# Substitutions in a minibinder against acetoacetate decarboxylase

Our target is acetoacetate decarboxylase from Actinomycetes.

Target sequence: MKQNYDVKNFFTYLGYPSGDRPYWCEDLRSLSVYCRGDVANLEALLEPTPFELADDRFVVQIADFGNATPGAFYDSGVVIPVRYKDHVGVNYYFEYEDQPWSVAFGREVWGYPKHYGEIELTDGESGVSGTVRRAGKLIFGISMTPAAGHSNESWADMTMYPHLQVHALPQANGPGFTTFEIVSRDTSKDFTLKRKSFGPADVELGSGLSVNGVELKVVEVLGGEYSVGDYACTVENGISTVIDDLLAGPGEARPL

Starting binder sequence: GTVKEYFNKMLKYYKGYDIDEEKAMEELKKVAKENGSEDDEITFKQVAKIVNKLFDDGSIKLK

Predicted complex (target, then binder):
Amino acid sequence: MKQNYDVKNFFTYLGYPSGDRPYWCEDLRSLSVYCRGDVANLEALLEPTPFELADDRFVVQIADFGNATPGAFYDSGVVIPVRYKDHVGVNYYFEYEDQPWSVAFGREVWGYPKHYGEIELTDGESGVSGTVRRAGKLIFGISMTPAAGHSNESWADMTMYPHLQVHALPQANGPGFTTFEIVSRDTSKDFTLKRKSFGPADVELGSGLSVNGVELKVVEVLGGEYSVGDYACTVENGISTVIDDLLAGPGEARPL
Amino acid sequence: GTVKEYFNKMLKYYKGYDIDEEKAMEELKKVAKENGSEDDEITFKQVAKIVNKLFDDGSIKLK
Repeated sequence: MKQNYDVKNFFTYLGYPSGDRPYWCEDLRSLSVYCRGDVANLEALLEPTPFELADDRFVVQIADFGNATPGAFYDSGVVIPVRYKDHVGVNYYFEYEDQPWSVAFGREVWGYPKHYGEIELTDGESGVSGTVRRAGKLIFGISMTPAAGHSNESWADMTMYPHLQVHALPQANGPGFTTFEIVSRDTSKDFTLKRKSFGPADVELGSGLSVNGVELKVVEVLGGEYSVGDYACTVENGISTVIDDLLAGPGEARPL
Repeated sequence: GTVKEYFNKMLKYYKGYDIDEEKAMEELKKVAKENGSEDDEITFKQVAKIVNKLFDDGSIKLK
């Protein structure tokens, strides 16, 4: 074993920053489409998680982190309102990003269920649209046409923070986990909105939005929200907090 | 954006860190000068490289 290796340089080898480095993004573009779901369908999707459903709405979103300090990436996913004990927030239930480093970072550091996807987001004269694909197959597409005077207050009033995730790191030497914990992360306090628009929206569901044979259903598309602003993850307002440890013993997760 | 704007954002976002402020300003101004900007203009991508360099060499570190 080398005697003089520097543990901090191990993150360079892994290809992503340590979790204690804050990051910031200029002109984060975010398209969010608010949907009404089927309660039984959403509850069935959440069944393998410790989370309870907190609202019959959910969000399908694409976000462009093209100007971010650790590097450029796209984020996307399906965000479901959830409750864990006395905590209410949202769970990124299906999530895709277009950079291998950003997928690894989000999974390993913060417990987001990230997968690789090919992601586009276009803000043009006819509106805002984007797609998430994998291996040539559509996972989902979303679009919105900005409308003058359009208001979102009745359908977009759901809580979007904190993010409630299961941070799970499997052990190498058998079934089980070295980490299995509920984490909470809230980045809302360090966001500066520059512009926002609302309008009629559409969602197209493709393949891959299912768990254990349960497919995500959209009952109704409520509307879209497109925003551009400056975002930061700081040590005070954006680093995850462990709110419960679910290990039953060394390397074992507790059933809920 | 300008060197001054990005320097102020750096101080805001890295509250709770020890920052070599003189070195940070010097690096930002150096890149703005290399851009040929009379208005101290610098791109966010250039700022991102500087921030990462300052973390890597210990000029920004958690208290």

Every structure and binding outcome here is a computer prediction, and none has been measured in the laboratory.

## Trial 1: F44T and F55Y

Our model suggests that F44T and F55Y together greatly hinder recognition of the target. We keep the starting design as the template, meaning the best design so far.

Both positions lie in the binder's third helix. F44 rests against the target's W24, E26, N67, A68 and T69, while F55 meets its R21 and P22. The variant has no reliable placement on the target. Threonine is probably too small to replace such a well-connected ring, but we cannot separate the two substitutions here.

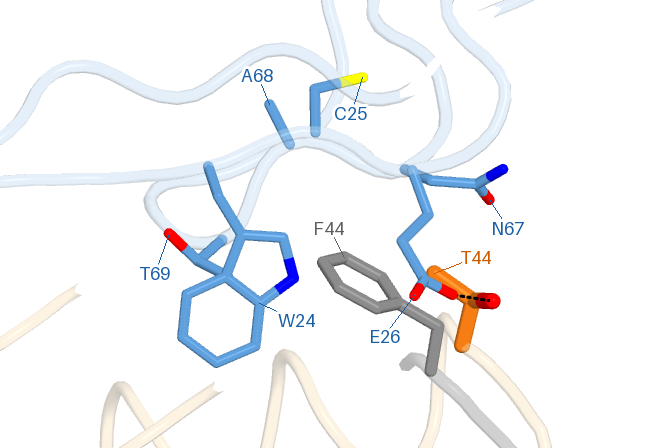
F44T near the target's W24, E26, N67, A68 and T69, with the old side chain in gray, the new one in orange and target residues in blue. The close-ups each come from a single predicted structure, whose polar contacts are dashed; the text goes by what most predictions agree on, which may be fewer bonds.

## Trial 2: Y14W and V51T

Put simply, Y14W with V51T is predicted to make this binder stick less tightly, so the template stays.

In the binder's first helix, Y14 lies against the target's P22 and hydrogen-bonds to its W24. V51, in the third helix, just grazes that same tryptophan. We have enlarged one side chain and made the other polar. Either could disturb this patch, and the modelled complex is too uncertain to say which.

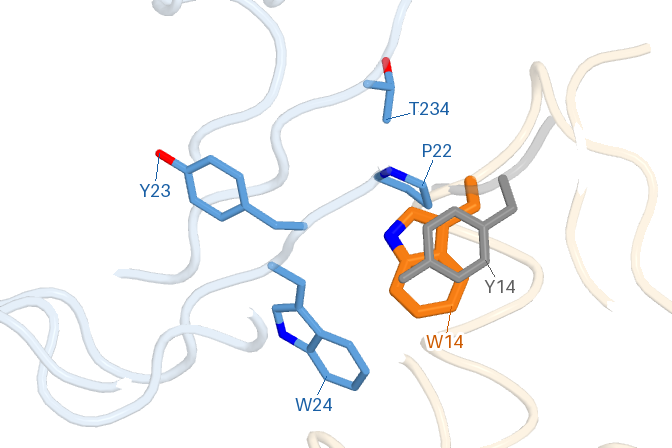
Y14W beside the target's P22, Y23, W24 and T234.

## Trial 3: Y13W

According to the prediction, Y13W makes the binder much worse at holding the target, and we set it aside.

The binder's Y13, also in the first helix, presses against the target's W24 and A232. Tryptophan offers more surface, yet the model can no longer place the binder with confidence. This suggests that room beside these two strand residues is limited.

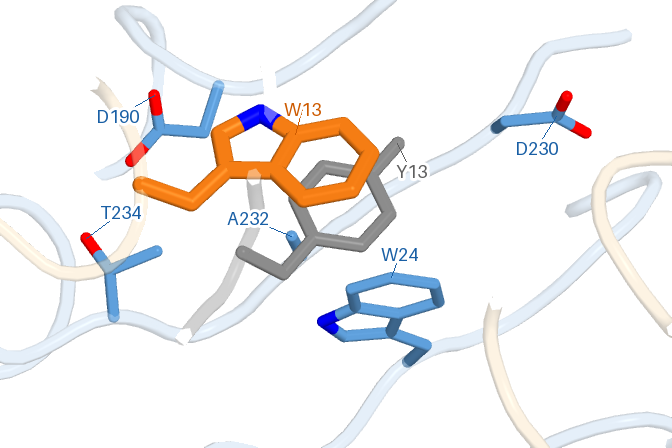
Y13W near the target's W24, D230, A232 and T234.

## Trial 4: Y13L and A48R

Our model suggests that Y13L with A48R hinders recognition, and neither is kept.

Leucine removes the ring that meets the target's W24 and A232. Arginine puts a long, charged chain in the binder's third helix, where little A48 sits against the target's T69. Crowding there is plausible, but with no dependable structure we cannot judge either substitution by itself.

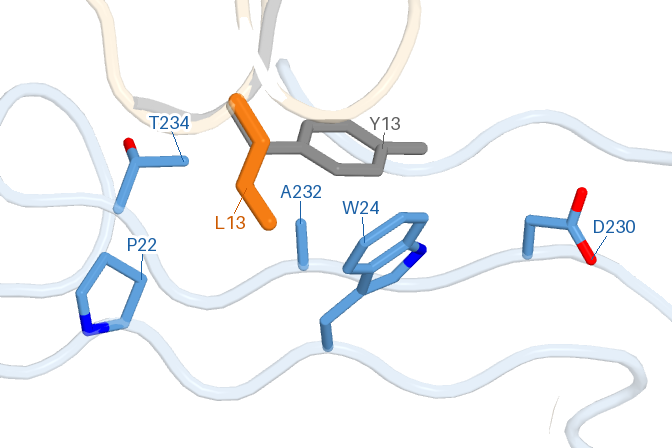
Y13L near the target's P22, W24, A232 and T234.

## Trial 5: Y13V and L62K

Put simply, Y13V with L62K is expected to make this binder stick more tightly. This becomes the template.

The binder's V13 keeps contact with the target's W24 and exchanges A232 for P22 and Y23. In the binder's second strand, L62 only brushed the target's V235, whereas K62 forms a salt bridge with its D20.

Other contacts shift too. The binder's Y14 now leans on the target's W24 and moves its hydrogen bond from that residue to the P22 backbone. Salt bridges from the binder's K9 and D56 to the target's D230 and R21, respectively, disappear. A compact valine may let the helix settle differently while lysine adds a charge pair, but this trial cannot divide the credit.

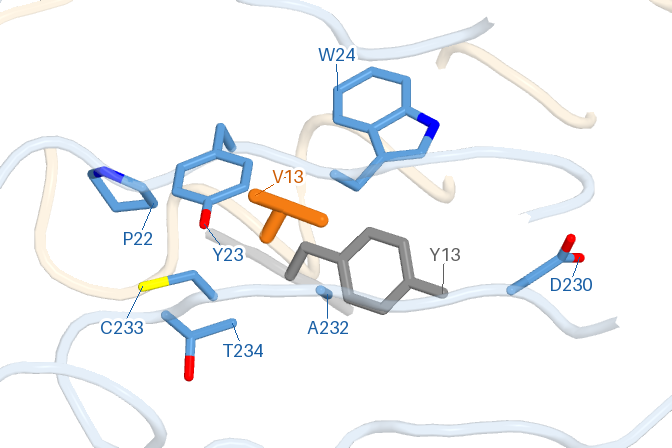
Y13V beside the target's P22, Y23, W24 and A232.

## Trial 6: V47A

According to the prediction, V47A makes the binder better at holding the target, so we carry it forward.

V47, in the binder's third helix, touches the target's W24, while alanine makes no lasting contact with the target. The contacts alone do not explain the gain. Alanine suits helices better than valine does, and it may also leave the tryptophan more room.

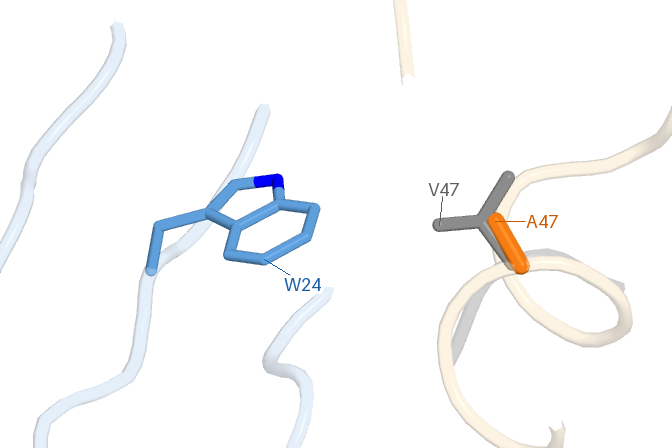
V47A next to the target's W24.

## Trial 7: K15I

Our model suggests that K15I strongly hinders recognition, and the template is unchanged.

K15 sits in a binder loop and has no persistent partner on the target. Isoleucine skims the target's V235, and the binder's M10 comes to rest on the target's W24. However, the salt bridge between the binder's K62 and the target's D20 is lost. That loss may matter, as may putting a greasy side chain in a probably exposed position.

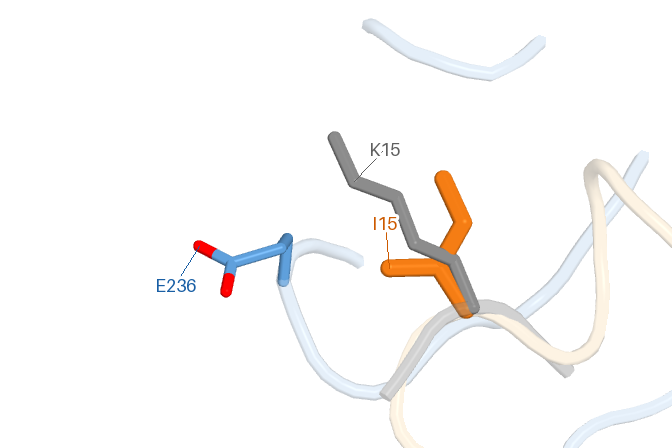
K15I near the target's E236.

## Trial 8: V13Y and F55N

Put simply, V13Y with F55N is predicted to make this binder stick far less tightly. We discard both.

Tyrosine returns a bulky ring to where the binder's V13 fits against the target's P22, Y23 and W24. Asparagine removes the ring that the binder's F55 lays against the target's R21. No trustworthy arrangement emerges, and either change could be responsible.

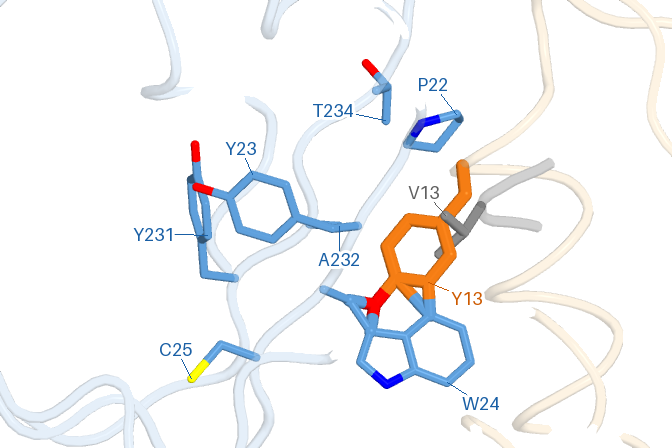
V13Y near the target's P22, Y23, W24 and A232.

## Trial 9: Y6K and A48I

According to the prediction, Y6K with A48I makes the binder much worse at holding the target, so the template stands.

Y6, in the binder's first helix, both lies against and hydrogen-bonds to the target's E26. Lysine could in principle pair with that glutamate, but it gives up the ring. Meanwhile, isoleucine adds bulk facing the target's T69. The binder's placement becomes uncertain, leaving the cause unresolved.

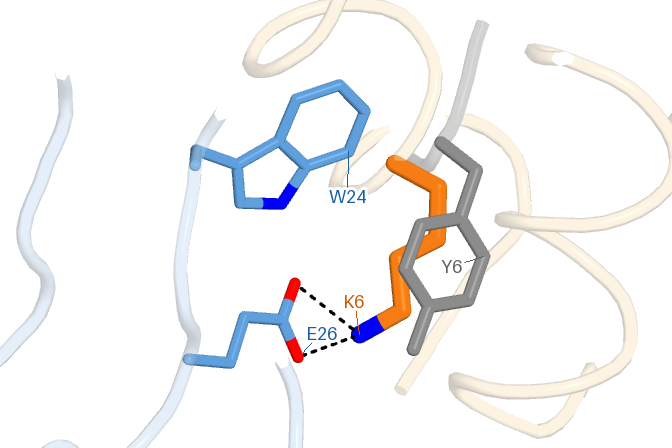
Y6K beside the target's W24 and E26.

## Trial 10: F44Q

Our model suggests that F44Q severely hinders recognition, and we retain phenylalanine.

Glutamine still touches the target's E26 and N67 and makes hydrogen bonds to its D27 and N67, but it loses W24, A68 and T69. Elsewhere, the binder's K9 gains a salt bridge to the target's E26, and the binder's K45 hydrogen-bonds to the target's G66 backbone.

Notice that these new polar contacts do not rescue the design. We can infer that this site needs the broad, nonpolar face of a ring, which also fits the failure of the pair containing F44T.

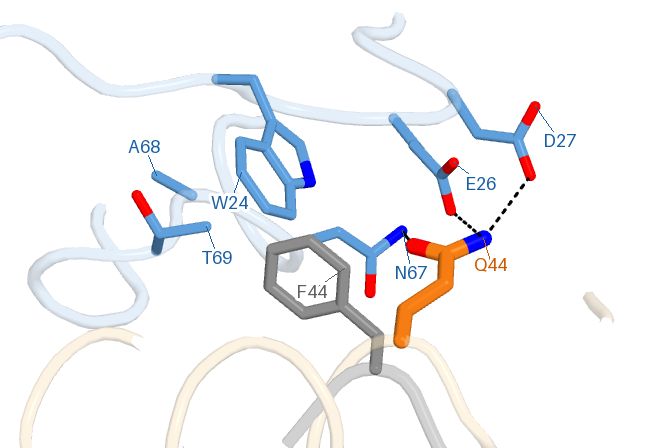
F44Q among the target's W24, E26, D27, N67, A68 and T69.

## Trial 11: F55Y

Put simply, F55Y is expected to make this binder stick more tightly, and it joins the template.

Both rings lie against the target's R21, and the binder's Y6 loses its packing against the target's E26, so the contacts offer no clear explanation. Tyrosine may simply suit the polar surroundings of an arginine better. The result points toward F44T as the problem in trial 1, although the template has changed since then.

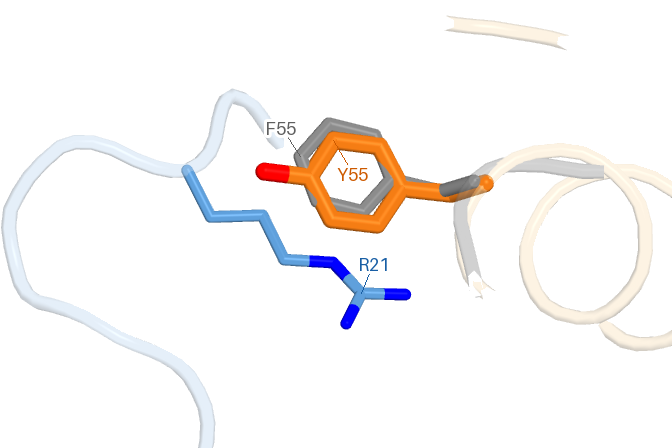
F55Y against the target's R21.

## Trial 12: Y14H

According to the prediction, Y14H makes the binder worse at holding the target. Tyrosine stays.

Histidine still touches the target's P22 but drops the hydrogen bond to its backbone, probably because the shorter side chain cannot reach. The salt bridge from the binder's D56 to the target's R21, which has reappeared in the template, is lost as well. Tyrosine seems to supply both a ring and a well-placed hydroxyl.

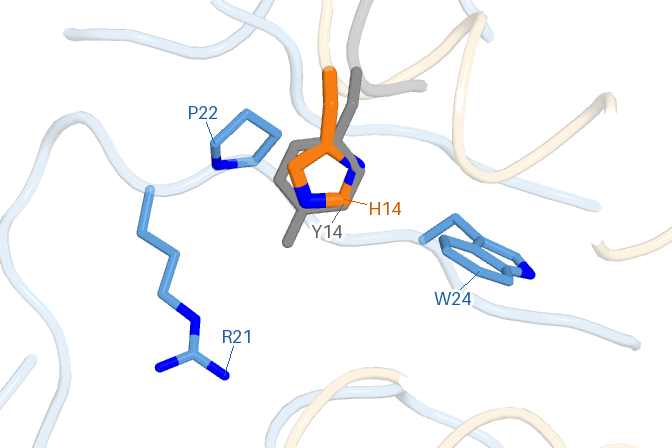
Y14H near the target's R21, P22 and W24.

## Trial 13: A48G

Our model suggests that A48G greatly hinders recognition, so we leave it behind.

Without alanine's methyl group, the binder hardly reaches the target's T69 from this position. Glycine also tends to destabilize helices. Arginine and isoleucine here both belonged to unsuccessful pairs, so alanine may be about the right size, though only glycine has been tested alone.

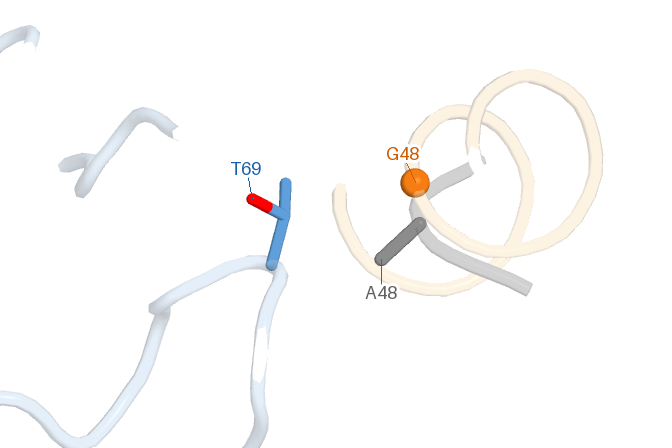
A48G facing the target's T69.

## Trial 14: V13Y

Put simply, V13Y by itself is predicted to make this binder stick far less tightly. The template keeps valine.

Tyrosine holds on to the target's W24 but leaves P22 and Y23 for A232 and T234. The binder's K9 gives up the target's W24 for a salt bridge with E26. The binder's Y55 gains a hydrogen bond to the target's D20, while the binder's N52 loses one to the target's R21.

Now we have isolated position 13, and valine is clearly preferred in this template. As with tryptophan, a large ring probably keeps the helix from seating well.

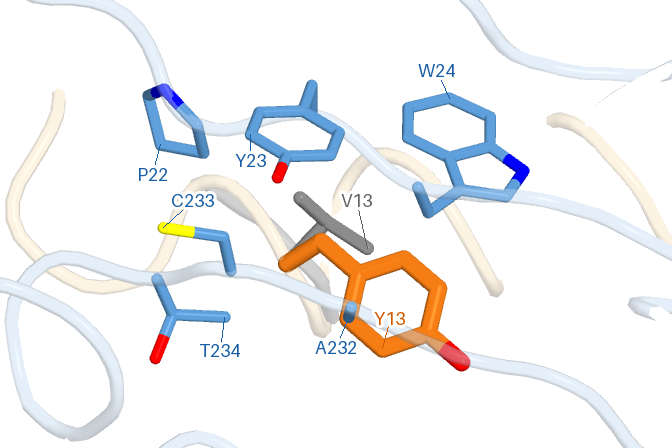
V13Y among the target's P22, Y23, W24, A232 and T234.

## Trial 15: M10Q and D56H

According to the prediction, M10Q with D56H makes the binder much worse at holding the target, and neither goes forward.

M10, in the binder's first helix, lightly touches the target's W24, and glutamine makes that spot polar. Histidine removes the negative charge that D56, in the binder's third helix, pairs with the target's R21. Both could be costly, but the model finds no convincing complex to help us distinguish them.

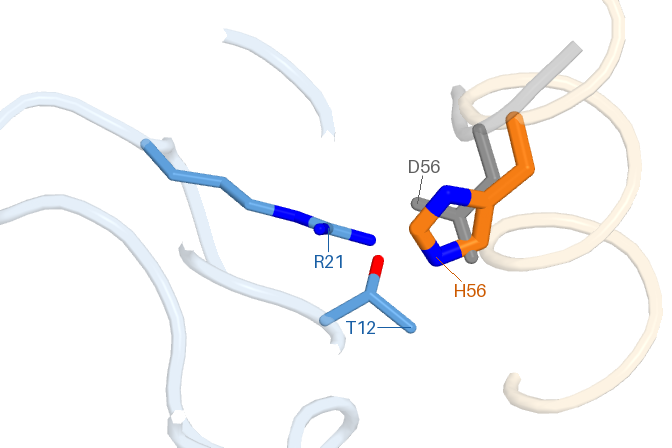
D56H near the target's T12 and R21, with the variant laid onto the template's pose.

## Trial 16: Y17Q

Our model suggests that Y17Q hinders recognition, so the template remains as it is.

Y17, in the binder's first strand, covers the target's P22. Glutamine makes only glancing contact with the target's P22 and V235, and new packing between the binder's K62 and the target's D20 does not compensate. Aromatic rings stack well against proline, which is probably what we lose here.

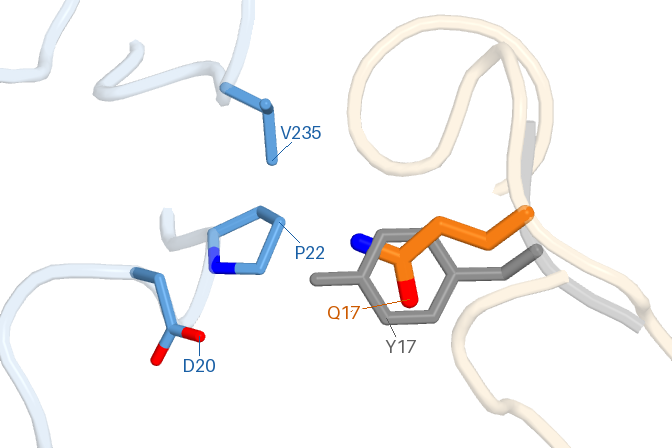
Y17Q near the target's D20, P22 and V235.

## Trial 17: M10I and L11K

Put simply, M10I with L11K is expected to make this binder stick more tightly. We adopt both.

Where methionine only grazed the target's W24, isoleucine sits firmly against it. The binder's Y6 also gains contact with that tryptophan, and the binder's V51 with the target's T69. Position 11, next door in the first helix, makes no sustained target contact as either leucine or lysine. Closer nonpolar packing is a plausible explanation, but lysine could contribute indirectly.

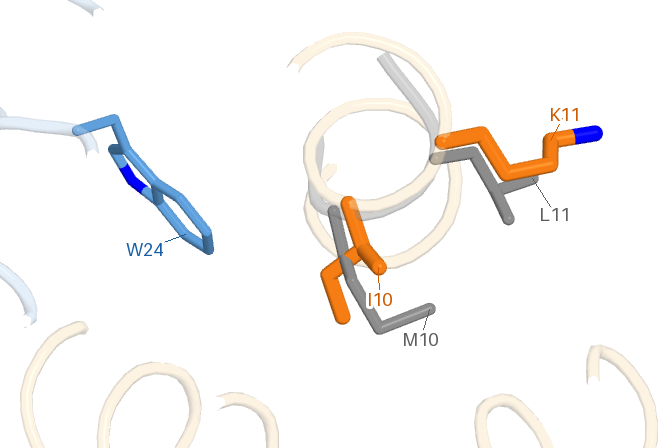
M10I and L11K near the target's W24.

## Trial 18: I10D and Y55F

According to the prediction, I10D with Y55F makes the binder much worse at holding the target, and we keep the template.

Aspartate places a charge where the binder's I10 meets the nonpolar face of the target's W24. Phenylalanine undoes the earlier favorable change beside the target's R21. The binder has no reliable position in the model. Burying a charge may be the greater cost, but this pair does not establish that.

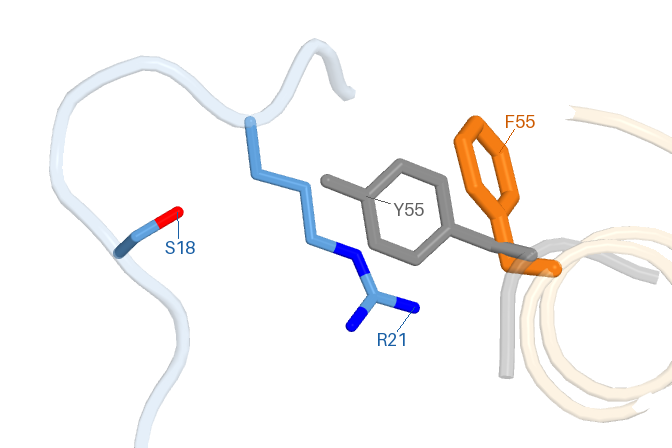
Y55F near the target's S18 and R21, with the variant laid onto the template's pose.

## The final design

The best design is the one from trial 17, carrying M10I, L11K, Y13V, V47A, F55Y and L62K. Its interface is modelled with confidence, and its predicted binding is far better than that of the starting design.

Final binder sequence: GTVKEYFNKIKKVYKGYDIDEEKAMEELKKVAKENGSEDDEITFKQAAKIVNKLYDDGSIKKK

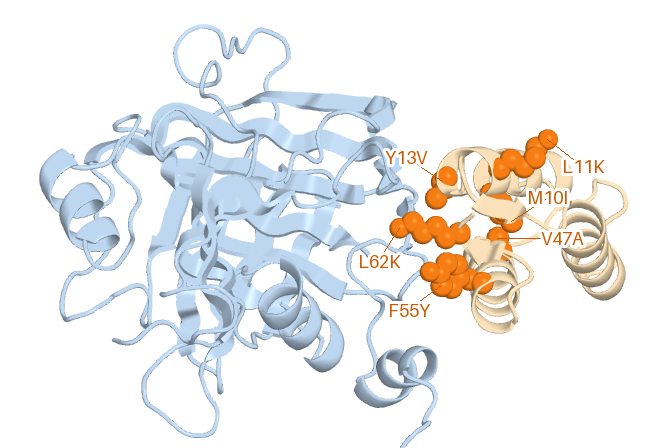
The whole final complex, with the target in pale blue, the binder in pale orange and side chains that differ from the start as orange spheres.

## What this target wants from a binder

The predictions favor well-fitted, largely nonpolar packing around the target's W24, supplied by the binder's Y6, K9, I10, V13, F44 and V51. Position 44 does best with a phenyl ring that also spans the target's E26 and N67 to T69. Position 13 favors compact valine, and alanine is preferred both at 47 and at 48, where it faces the target's T69.

At the target's P22, the predictions favor tyrosines at binder positions 14 and 17, with Y14 also hydrogen-bonding to the backbone. The target's R21 is met by the binder's Y55, a hydrogen bond from N52 and a salt bridge from D56. The binder's K62 and K12 pair with the target's D20 and D190, although the value of these charge pairs is not tested in isolation.

The predictions argue against large rings at binder position 13, polar replacements for the rings at 17 and 44, histidine at 14, glycine at 48 and isoleucine at 15. Polar residues at 10 and bulky ones at 48 also look unfavorable, though we see them only in pairs. Above all, the predictions favor preserving the close fit around the target's P22, W24 and T69 over trading it for extra hydrogen bonds.